The target is a DUF695 domain-containing protein from Mucilaginibacter.

Target sequence: MIEDLYLGDSWISLEFSTDEGLPVFVKFRPYLQNFIDTGFYNQRMDVIWSYNSPNETLLPHETDLDLMEQVEEALADILEEDNQTVLAFSFTGGNERWWAWYTTDVDIAGERLNAALAGFDELPISITANTDPDWDEYNGVLEDFAE

Starting nanobody, numbered sequentially along the chain: EVQLVESGGGLVQPGGSLRLSCAASGRTFSNGAMAWYRQAPGKGRELVAGIRFGGYTSYADSVKGRFTISRDNAKNTLYLQMNSLRPEDTAVYYCAAAKHSLLFRRRLTESDFDYWGQGTLVTVSS

Computed backbone of the complex, before any changes:
């Protein structure tokens, strides 16, 4: 059953630059093939945070970073407790932070997300759900390591 | 489910400027890649400029320095500012959108895009 899947604490961080020289950071879990192989995680919940960078790097100020870490921890505590929803990667750059969550059910994930965020003031986030049965976004992140 | 409508095409003299717009409606993808393609008479469709999540842009060599792609996510609108236009820029310009970010694709290819507009004609002539 999905609650028996191993969800590790291993993360890999990447830094790269756009063609225009703007920095981008990606953090991802490298060992999620066991989740993919179940065929149950067909939906991706995208949580996108819009921030205002203090400079031309378009990276967040430290105070935004601290709040983002608190939010990520609160989301992970509720969303990942039974492996129903898992964080595959996060992206930071261009005045936006994107958390890509793969889930068996976006309605359950959405309810849990709302519960986790109830303790926060209103955040500058937008939330969308997408069908991604082949984990195309996650596999796109992994391609950088193959080269 | 996504509809793309281009506007802003027309007739312009060499050295002139035009700004193309592409309004996206329906189920849009805020993290999805978008691009402008063009097709000159008798030629294949070619990438002009692409924009991906985080402000990552790419340009065809023939337009770099003259064209600027941008996106207004609040309005679901893609733009192409075309300056210093030349007769060889004459083409039908198409807006394209992908369901996915394409963020780590080395190159954007025509098959990466799921949705296409009907096109807007740009004619650069004396």
């Amino acid at each position: 059953m999905i609650e028996d899947l191993y969800l590790g604490d291993s993360w890999i961080s990447l830094e790269f630059s756009t063609d225009e020289g703007l920095p981008v950071f990606v953090k991802f879990r490298p060992y999620l093939q066991n989740f993919i192989d179940t065929g149950f995680y067909n939906q991706r919940m995208d949580v996108i945070w819009s921030y205002n960078s203090p400079n031309e790097t378009l990276l967040p100020h430290e105070t935004d970073l601290d709040l983002m870490e608190q939010v990520e921890e609160a989301l992970a505590d509720i969303l990942e407790e039974d492996n129903q929803t898992v964080l595959a990667f996060s992206f930071t750059g261009g005045n936006e932070r994107w958390w890509a969550w793969y889930t068996t059910d976006v309605d359950i994930a959405g309810e849990r997300l709302n519960a986790a965020l109830a303790g926060f003031d209103e955040l500058p986030i937008s939330i969308t759900a997408n069908t991604d049965p082949d984990w195309d976004e996650y596999n796109g992140v992994l391609e950088d390591f193959a080269e | 489910e996504v509809q793309l409508v281009e506007s802003g095409g027309g007739l312009v003299q060499p050295g002139g400027s035009l700004r193309l717009s592409c309004a996206a409606s329906g189920r849009t993808f805020s993290n999805g890649a978008m691009a402008w393609y063009r097709q000159a008479p008798g030629k294949g469709r070619e990438l002009v400029a692409g924009i991906r999540f985080g402000g990552y842009t790419s340009y065809a060599d023939s337009v770099k320095g003259r064209f600027t792609i941008s996106r207004d996510n609040a309005k679901n609108t893609l733009y192409l500012q075309m300056n210093s236009l030349r007769p060889e820029d004459t083409a039908v310009y198409y807006c394209a959108a992908a369901k996915h970010s394409l963020l780590f694709r080395r190159r954007l290819t025509e098959s990466d895009f799921d949705y296409w507009g009907q096109g807007t004609l740009v004619t650069v002539s004396s």

All structures and effects on binding described here are computed predictions, not experimental measurements.

## Variant 1: N31D/R106F

N31D/R106F ranks far lower than the starting design, which remains the parent sequence. In the parent, binder Asn31 in CDR1 hydrogen-bonds to target Asp46 and rests against Trp98, while binder Arg106 in CDR3 forms a salt bridge with target Glu147. The variant cannot be placed reliably on the target. Repulsion between the new aspartate and Asp46 is a plausible cause, as is loss of the salt bridge.

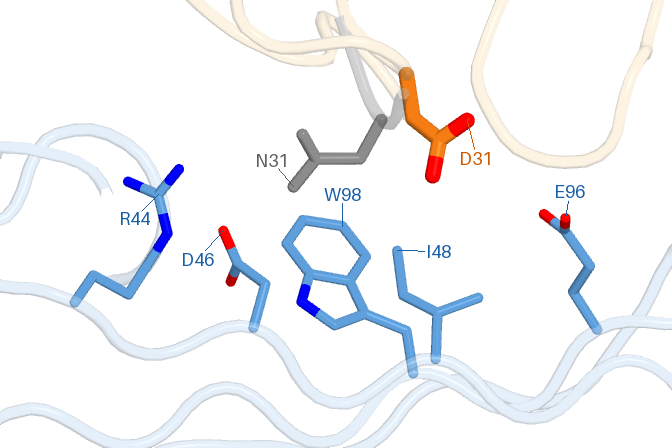
N31D near target Asp46 and Trp98, with the old side chain in gray, the new one in orange and target residues in blue. Dashes in these pictures mark polar contacts in a single prediction; some don't hold up in repeat predictions, and the text doesn't count them.

## Variant 2: Y56F/H100T

Y56F/H100T ranks higher and becomes the parent sequence. Without its hydroxyl, the binder's ring at position 56 in CDR2 keeps target Thr18 and adds Val24, which suggests a preference for a nonpolar side chain. In CDR3, Thr100 retains the histidine's contact with target Glu137 but not Asp136. Binder Asn31 also loses its hydrogen bond to target Asp46. The contributions of the two mutations cannot be separated.

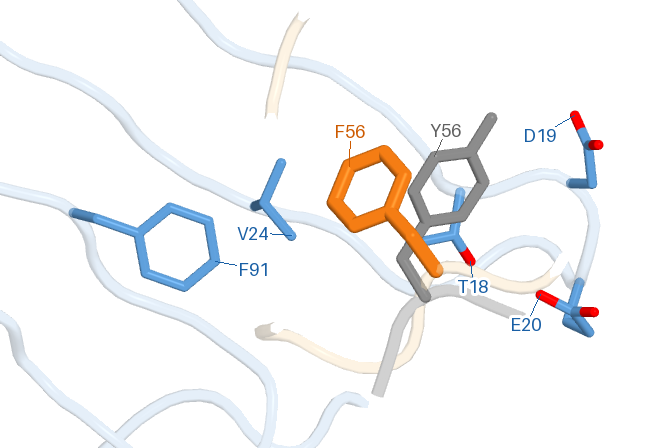
Y56F beside target Thr18, Val24 and Phe91.

## Variant 3: G54H/S101G

G54H/S101G is expected to hurt binding greatly and is dropped. Binder Gly54 in CDR2 only grazes target Thr18, Phe91 and Gly94. Binder Ser101 in CDR3 lies against target Trp98 and hydrogen-bonds to Glu137 through both backbone and side chain. No dependable complex is predicted for the variant. Histidine may be too bulky at 54, while glycine at 101 removes the hydroxyl and may loosen the loop.

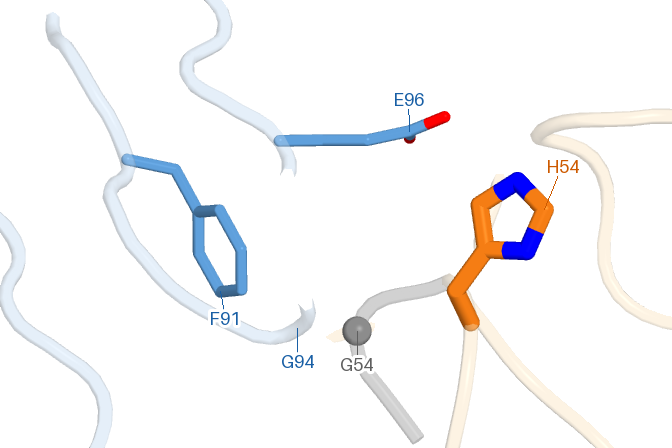
G54H overlaid on the parent pose, near target Phe91, Gly94 and Glu96.

## Variant 4: F29L

With F29L the ranking is essentially unchanged, and the parent sequence is retained. Binder Phe29 in CDR1 touches target Asn130, whereas leucine finds no consistent partner. Elsewhere, binder Asn31 regains its hydrogen bond to target Asp46, and binder Leu103 meets target Trp98. Either the Asn130 contact matters little or these gains offset it.

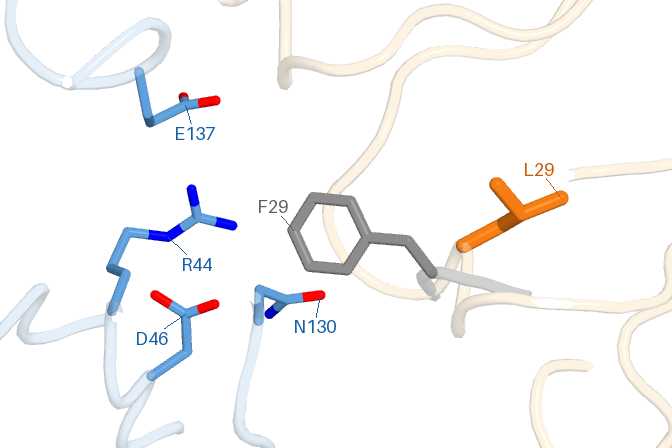
F29L with target Arg44, Asp46, Asn130 and Glu137.

## Variant 5: S101H/R106H

S101H/R106H ranks far lower and is discarded. Its position on the target is uncertain, so new contacts cannot be assigned. Binder Arg106 has no stable partner in the parent sequence, whereas Ser101 engages target Trp98 and Glu137. Replacing the small serine with a ring is therefore the likelier cause, although neither mutation is tested alone.

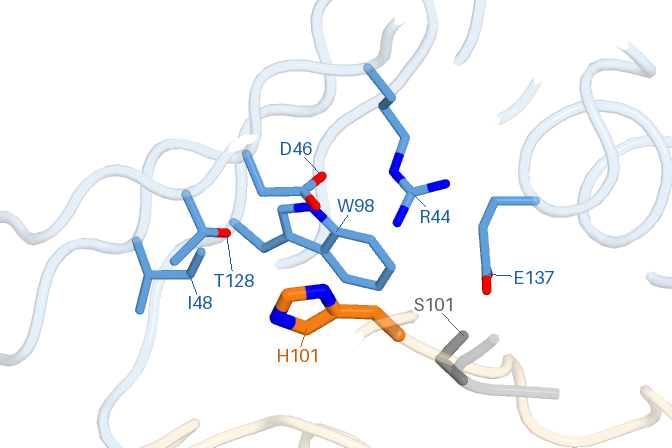
S101H among target Asp46, Ile48, Trp98 and Glu137.

## Variant 6: S101Y/R106N

The pair S101Y/R106N is expected to hurt and is not kept. Binder Tyr101 preserves the backbone hydrogen bond to target Glu137, touches Trp98 and reaches far enough to hydrogen-bond with Asp46. Binder Asn106 brushes target Asp19, and binder Leu103 gains target Trp98. The serine's side-chain bond to Glu137 is gone, however, and may be worth more than these additions.

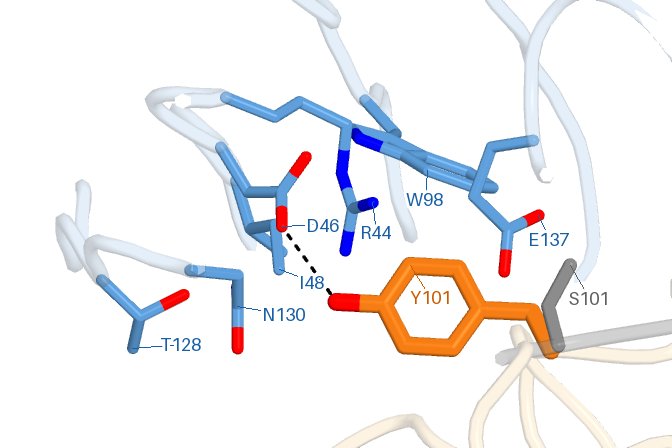
S101Y with target Asp46, Trp98 and Glu137.

## Variant 7: N31K

N31K ranks lower, so asparagine stays. Binder Asn31 makes only glancing contact with target Ile48 and Trp98. Lysine lies along target Asp46 and Ile48 and hydrogen-bonds to Thr128, but no salt bridge appears despite the neighbouring acid. Binder Phe29 also loses target Asn130. Confining a long, charged side chain here may cost more than its contacts return.

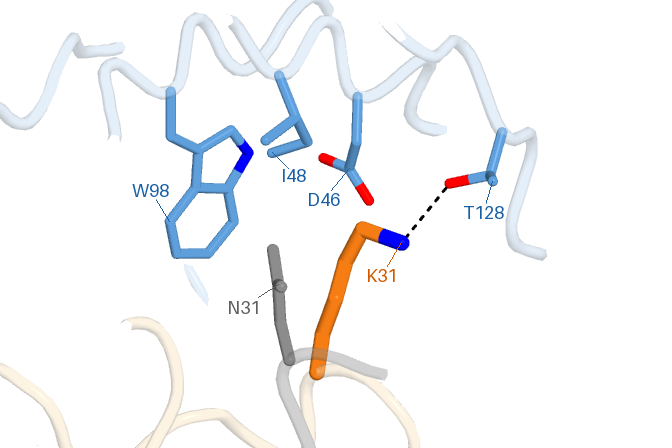
N31K beside target Asp46, Ile48, Trp98 and Thr128.

## Variant 8: G54N/T100N

G54N/T100N ranks below the parent sequence and is set aside. Binder Asn54 hydrogen-bonds to the backbone of target Gly93 and touches Glu96. Binder Asn100 bonds to the backbone of target Asp136 while keeping Glu137. Other CDR3 residues add packing, but binder Thr57 loses its hydrogen bond to target Glu20, and binder Phe29 leaves target Asn130. This mix of gains and losses does not clearly explain the outcome.

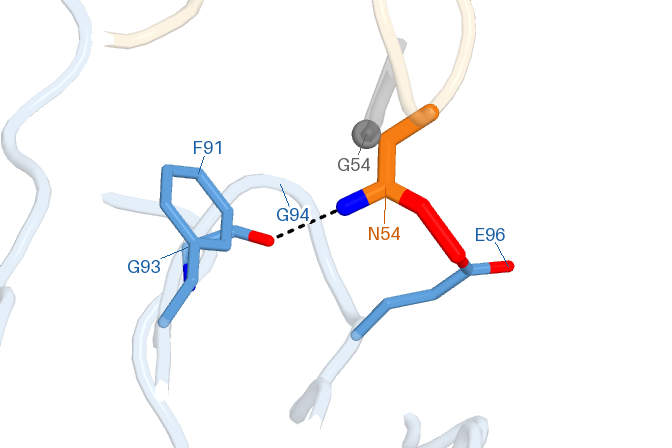
G54N near target Gly93 and Glu96, with the parent binder overlaid on the variant's pose.

## Variant 9: F29L/S101M

F29L/S101M is expected to hurt, leaving the parent sequence in place. Binder Leu29 again lacks a stable partner, and Asn31 gains a hydrogen bond to target Thr128. Binder Met101 contacts target Trp98 and Glu137 and keeps the backbone hydrogen bond, but cannot replace the one from the serine hydroxyl. Because F29L alone is neutral in this parent, S101M probably accounts for the decline.

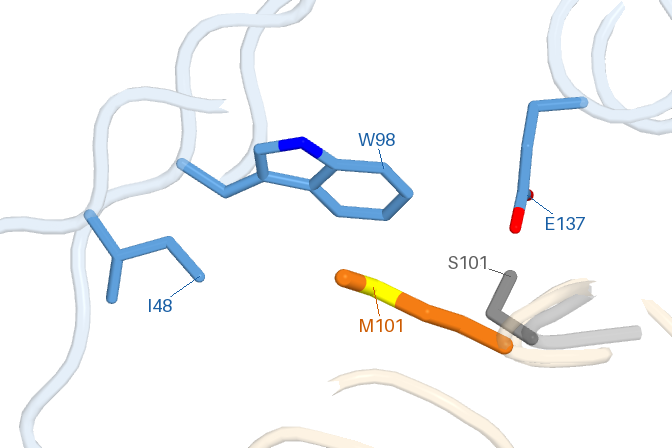
S101M with target Ile48, Trp98 and Glu137.

## Variant 10: F29Y/S101L

F29Y/S101L ranks far lower and is not adopted. No trustworthy binding geometry emerges. Tyrosine adds a hydroxyl to the binder ring that touches target Asn130, while leucine removes the hydroxyl that bonds to target Glu137. An effect of Tyr29 cannot be excluded, but replacing Ser101 with glycine, histidine, tyrosine, methionine or leucine has each time accompanied a lower rank.

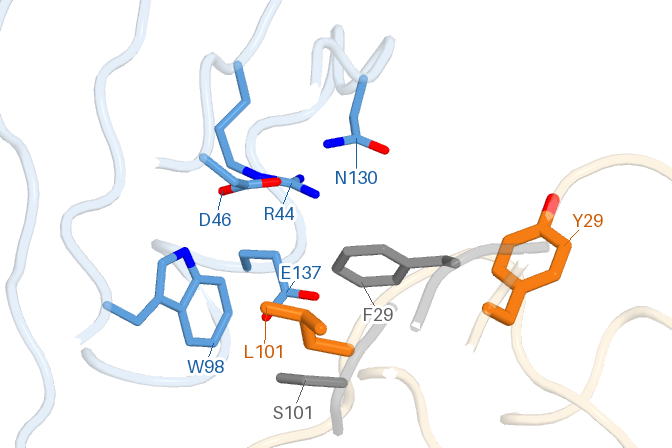
F29Y/S101L overlaid on the parent pose, near target Trp98, Asn130 and Glu137.

## Variant 11: T100H/F104L

T100H/F104L is expected to help, and both mutations are carried forward. Binder Leu104 in CDR3 keeps the phenylalanine's contacts with target Phe16, Val26, Val141 and Asp144 and adds Leu14 and Phe145. The smaller side chain may settle better into this largely hydrophobic site between strands and helix. Binder His100 touches target Gly140 as well as Glu137.

The binder also shifts, which further obscures each mutation's share. Its gains include a salt bridge from Arg27 to target Asp136 and the hydrogen bond from Asn31 to target Asp46. Its losses include the bond from Thr57 to target Glu20 and a salt bridge from Arg105 to target Glu143.

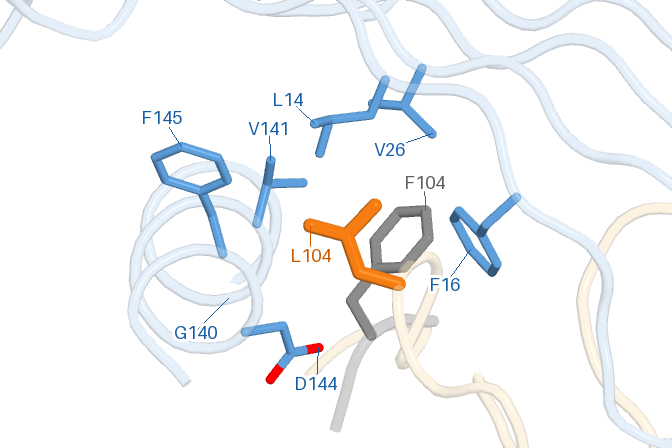
F104L among target Leu14, Phe16, Val26, Val141 and Phe145.

## Variant 12: L103P/R105G

L103P/R105G ranks far below the new parent sequence and is rejected. Binder Leu103 normally sits against target Phe89, Phe91 and Trp98, and binder Arg105 forms salt bridges with target Asp144 and Glu147. The variant has no reliable docked structure. Proline may distort CDR3 at the aromatic patch, and glycine removes the charge that complements the acids, so either could be responsible.

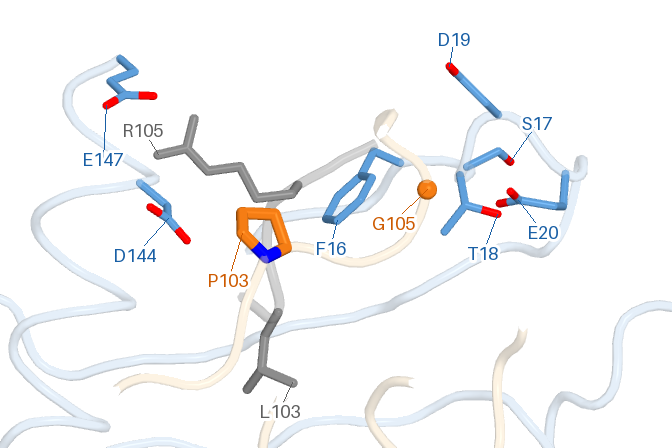
L103P/R105G overlaid on the parent pose, with target Phe16, Asp144 and Glu147.

## Variant 13: G54P

G54P ranks higher and enters the parent sequence. Where glycine only skims the surface, binder Pro54 packs against target Phe91, Gly94 and Glu96. Proline offers a compact nonpolar ring and restricts the backbone, and either property could explain the gain. It comes even though binder Asn31 loses its bond to target Asp46 and binder Phe56 loses target Phe91 and Gly93.

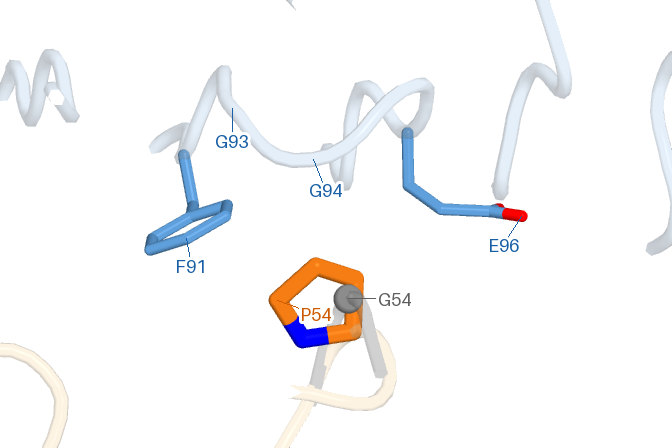
G54P beside target Phe91, Gly93, Gly94 and Glu96.

## Variant 14: F56Q/T57A

F56Q/T57A is expected to hurt substantially and is dropped. Binder Phe56 covers target Thr18, Leu22, Val24 and Gly94, whereas glutamine scarcely reaches Leu22. Binder position 57 has only marginal contact with target Glu20 before and after. In CDR3, Leu103 loses target Phe89 and Arg105 regains its salt bridge to target Glu143. Removing the ring from a mostly nonpolar patch seems the likeliest cause, though T57A may contribute.

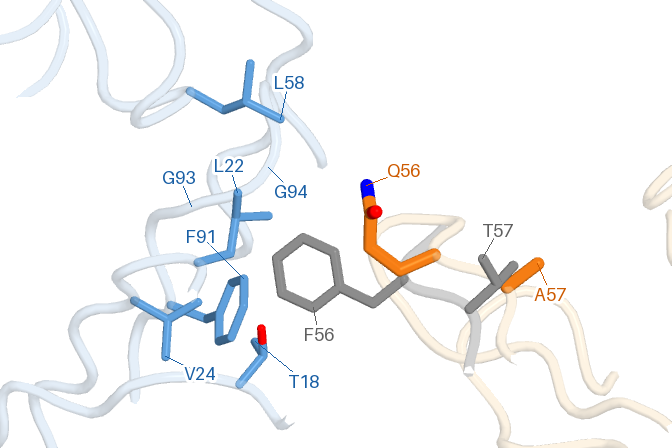
F56Q/T57A with target Thr18, Leu22, Val24 and Gly94.

## Variant 15: H100T/L103I

A higher rank makes H100T/L103I the parent sequence. Binder Ile103 retains target Phe89, Phe91 and Trp98 and adds Val141, so its different branching may suit the hydrophobic surface. Binder Thr100 keeps target Glu137 and exchanges Gly140 for Asp136. Binder Thr57 recovers its hydrogen bond to target Glu20, while binder Arg27 loses its salt bridge to Asp136. Swaps between histidine and threonine at 100 accompany gains in both directions, hinting that the partner mutations matter more.

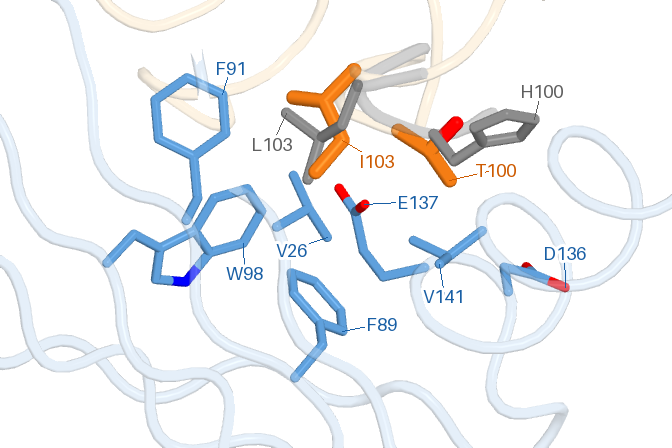
H100T/L103I among target Phe89, Phe91, Trp98, Asp136, Glu137 and Val141.

## Variant 16: F53L

F53L ranks far lower, and phenylalanine is kept. Binder Phe53 in CDR2 spans target Ile48, Phe91, Glu96 and Trp98, but leucine reaches only Phe91 and Glu96. The binder moves, and its Pro54 and Phe56 lose packing, although Arg106 gains hydrogen bonds to the target backbone at Ser17 and Asp19. The broad aromatic ring appears to seat CDR2 on the target's strands.

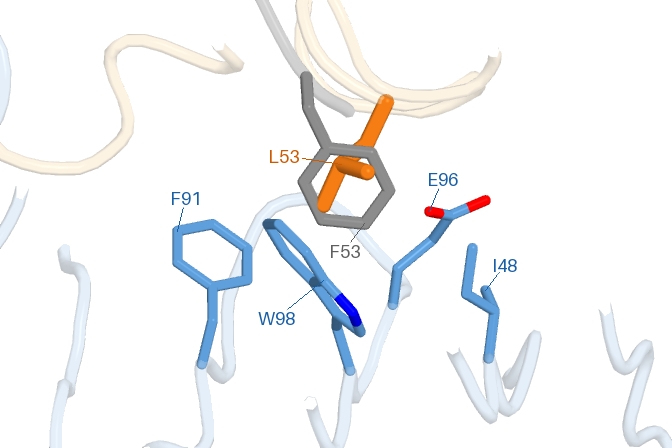
F53L with target Ile48, Phe91, Glu96 and Trp98.

## Variant 17: N31L

N31L is expected to hurt and is not carried forward. Binder Leu31 lies against target Asp46, Ile48 and Trp98, making fuller contact than asparagine. The pose changes, however. Despite some new CDR3 contacts, binder Thr57, Thr100 and Ile103 lose their interactions with target Glu20, Glu137 and Phe89, respectively. As with lysine, a larger residue at 31 may gain local contact at a cost elsewhere.

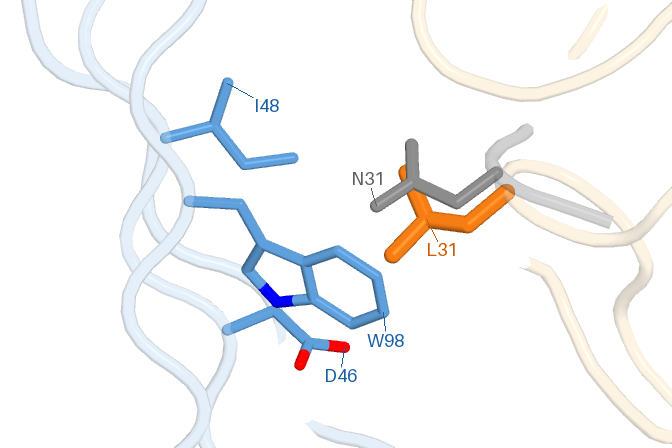
N31L beside target Asp46, Ile48 and Trp98.

## Variant 18: F29L/P54S

F29L/P54S ranks far lower, so the parent sequence stands. Binder Ser54 hydrogen-bonds to target Glu96 and the Gly93 backbone, but lacks proline's rigidity and its contact with Phe91. Binder Leu29 loses the contact that Phe29 now makes with target Trp98. The neutral result for F29L in variant 4 points toward P54S, but only tentatively, because Phe29 has a different partner there.

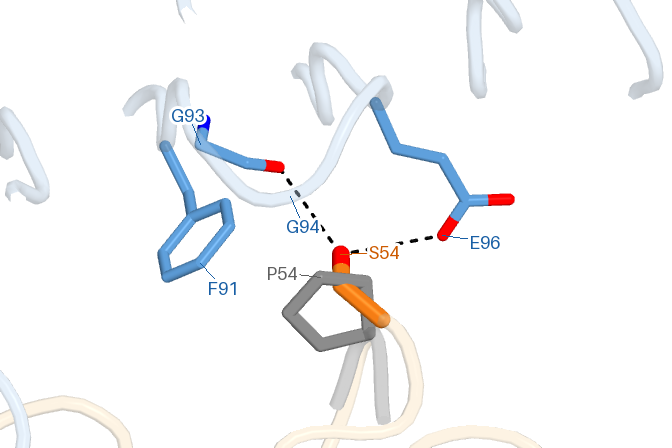
P54S near target Phe91, Gly93, Gly94 and Glu96.

## Final design and target preferences

The best design is variant 15, which carries G54P/Y56F/H100T/L103I/F104L relative to the start. It ranks far higher than the starting nanobody, and its interface is predicted with confidence.

Final sequence: EVQLVESGGGLVQPGGSLRLSCAASGRTFSNGAMAWYRQAPGKGRELVAGIRFPGFTSYADSVKGRFTISRDNAKNTLYLQMNSLRPEDTAVYYCAAAKTSLILRRRLTESDFDYWGQGTLVTVSS

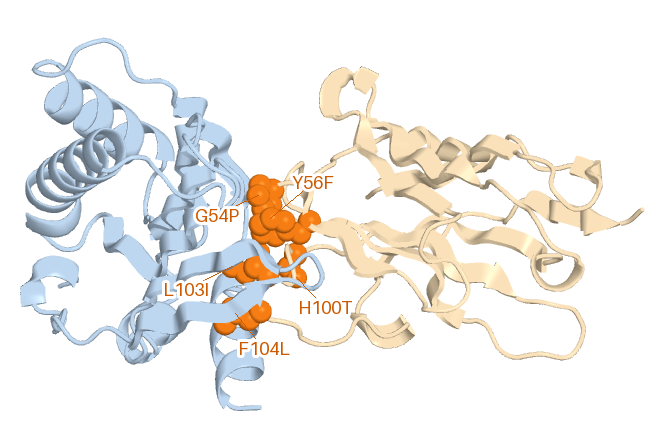
The final complex, with the target in pale blue, the binder in pale orange and side chains that differ from the start as orange spheres.

The predictions favor closely fitted nonpolar side chains in CDR2 and CDR3. In CDR2, these are an aromatic Phe53 over target Ile48, Phe91 and Trp98, a compact Pro54 against target Phe91 and Gly94, and Phe56 on target Thr18, Leu22 and Val24. In CDR3, they are the branched aliphatic residues Ile103, on the target's aromatic patch, and Leu104, among target Leu14, Phe16, Val26 and Val141. Of the retained mutations, only G54P is tested alone.

Around this core, the predictions favor keeping specific polar partners, chiefly the small hydroxyl of binder Ser101 at target Glu137 and probably a positive charge at binder position 105 for target Asp144. Binder Arg27 and Thr57 add hydrogen bonds to the target's Ala129 backbone and Glu20, respectively, and binder position 100 accepts threonine or histidine.

The predictions disfavor replacing binder Ser101, removing the rings at 53 or 56, and placing lysine or leucine at 31. Paired mutations also argue against an acid at 31, polar residues at 54 and proline at 103. Several lower-ranked variants gain hydrogen bonds or packing, so a new contact is best judged against what the rest of the interface gives up.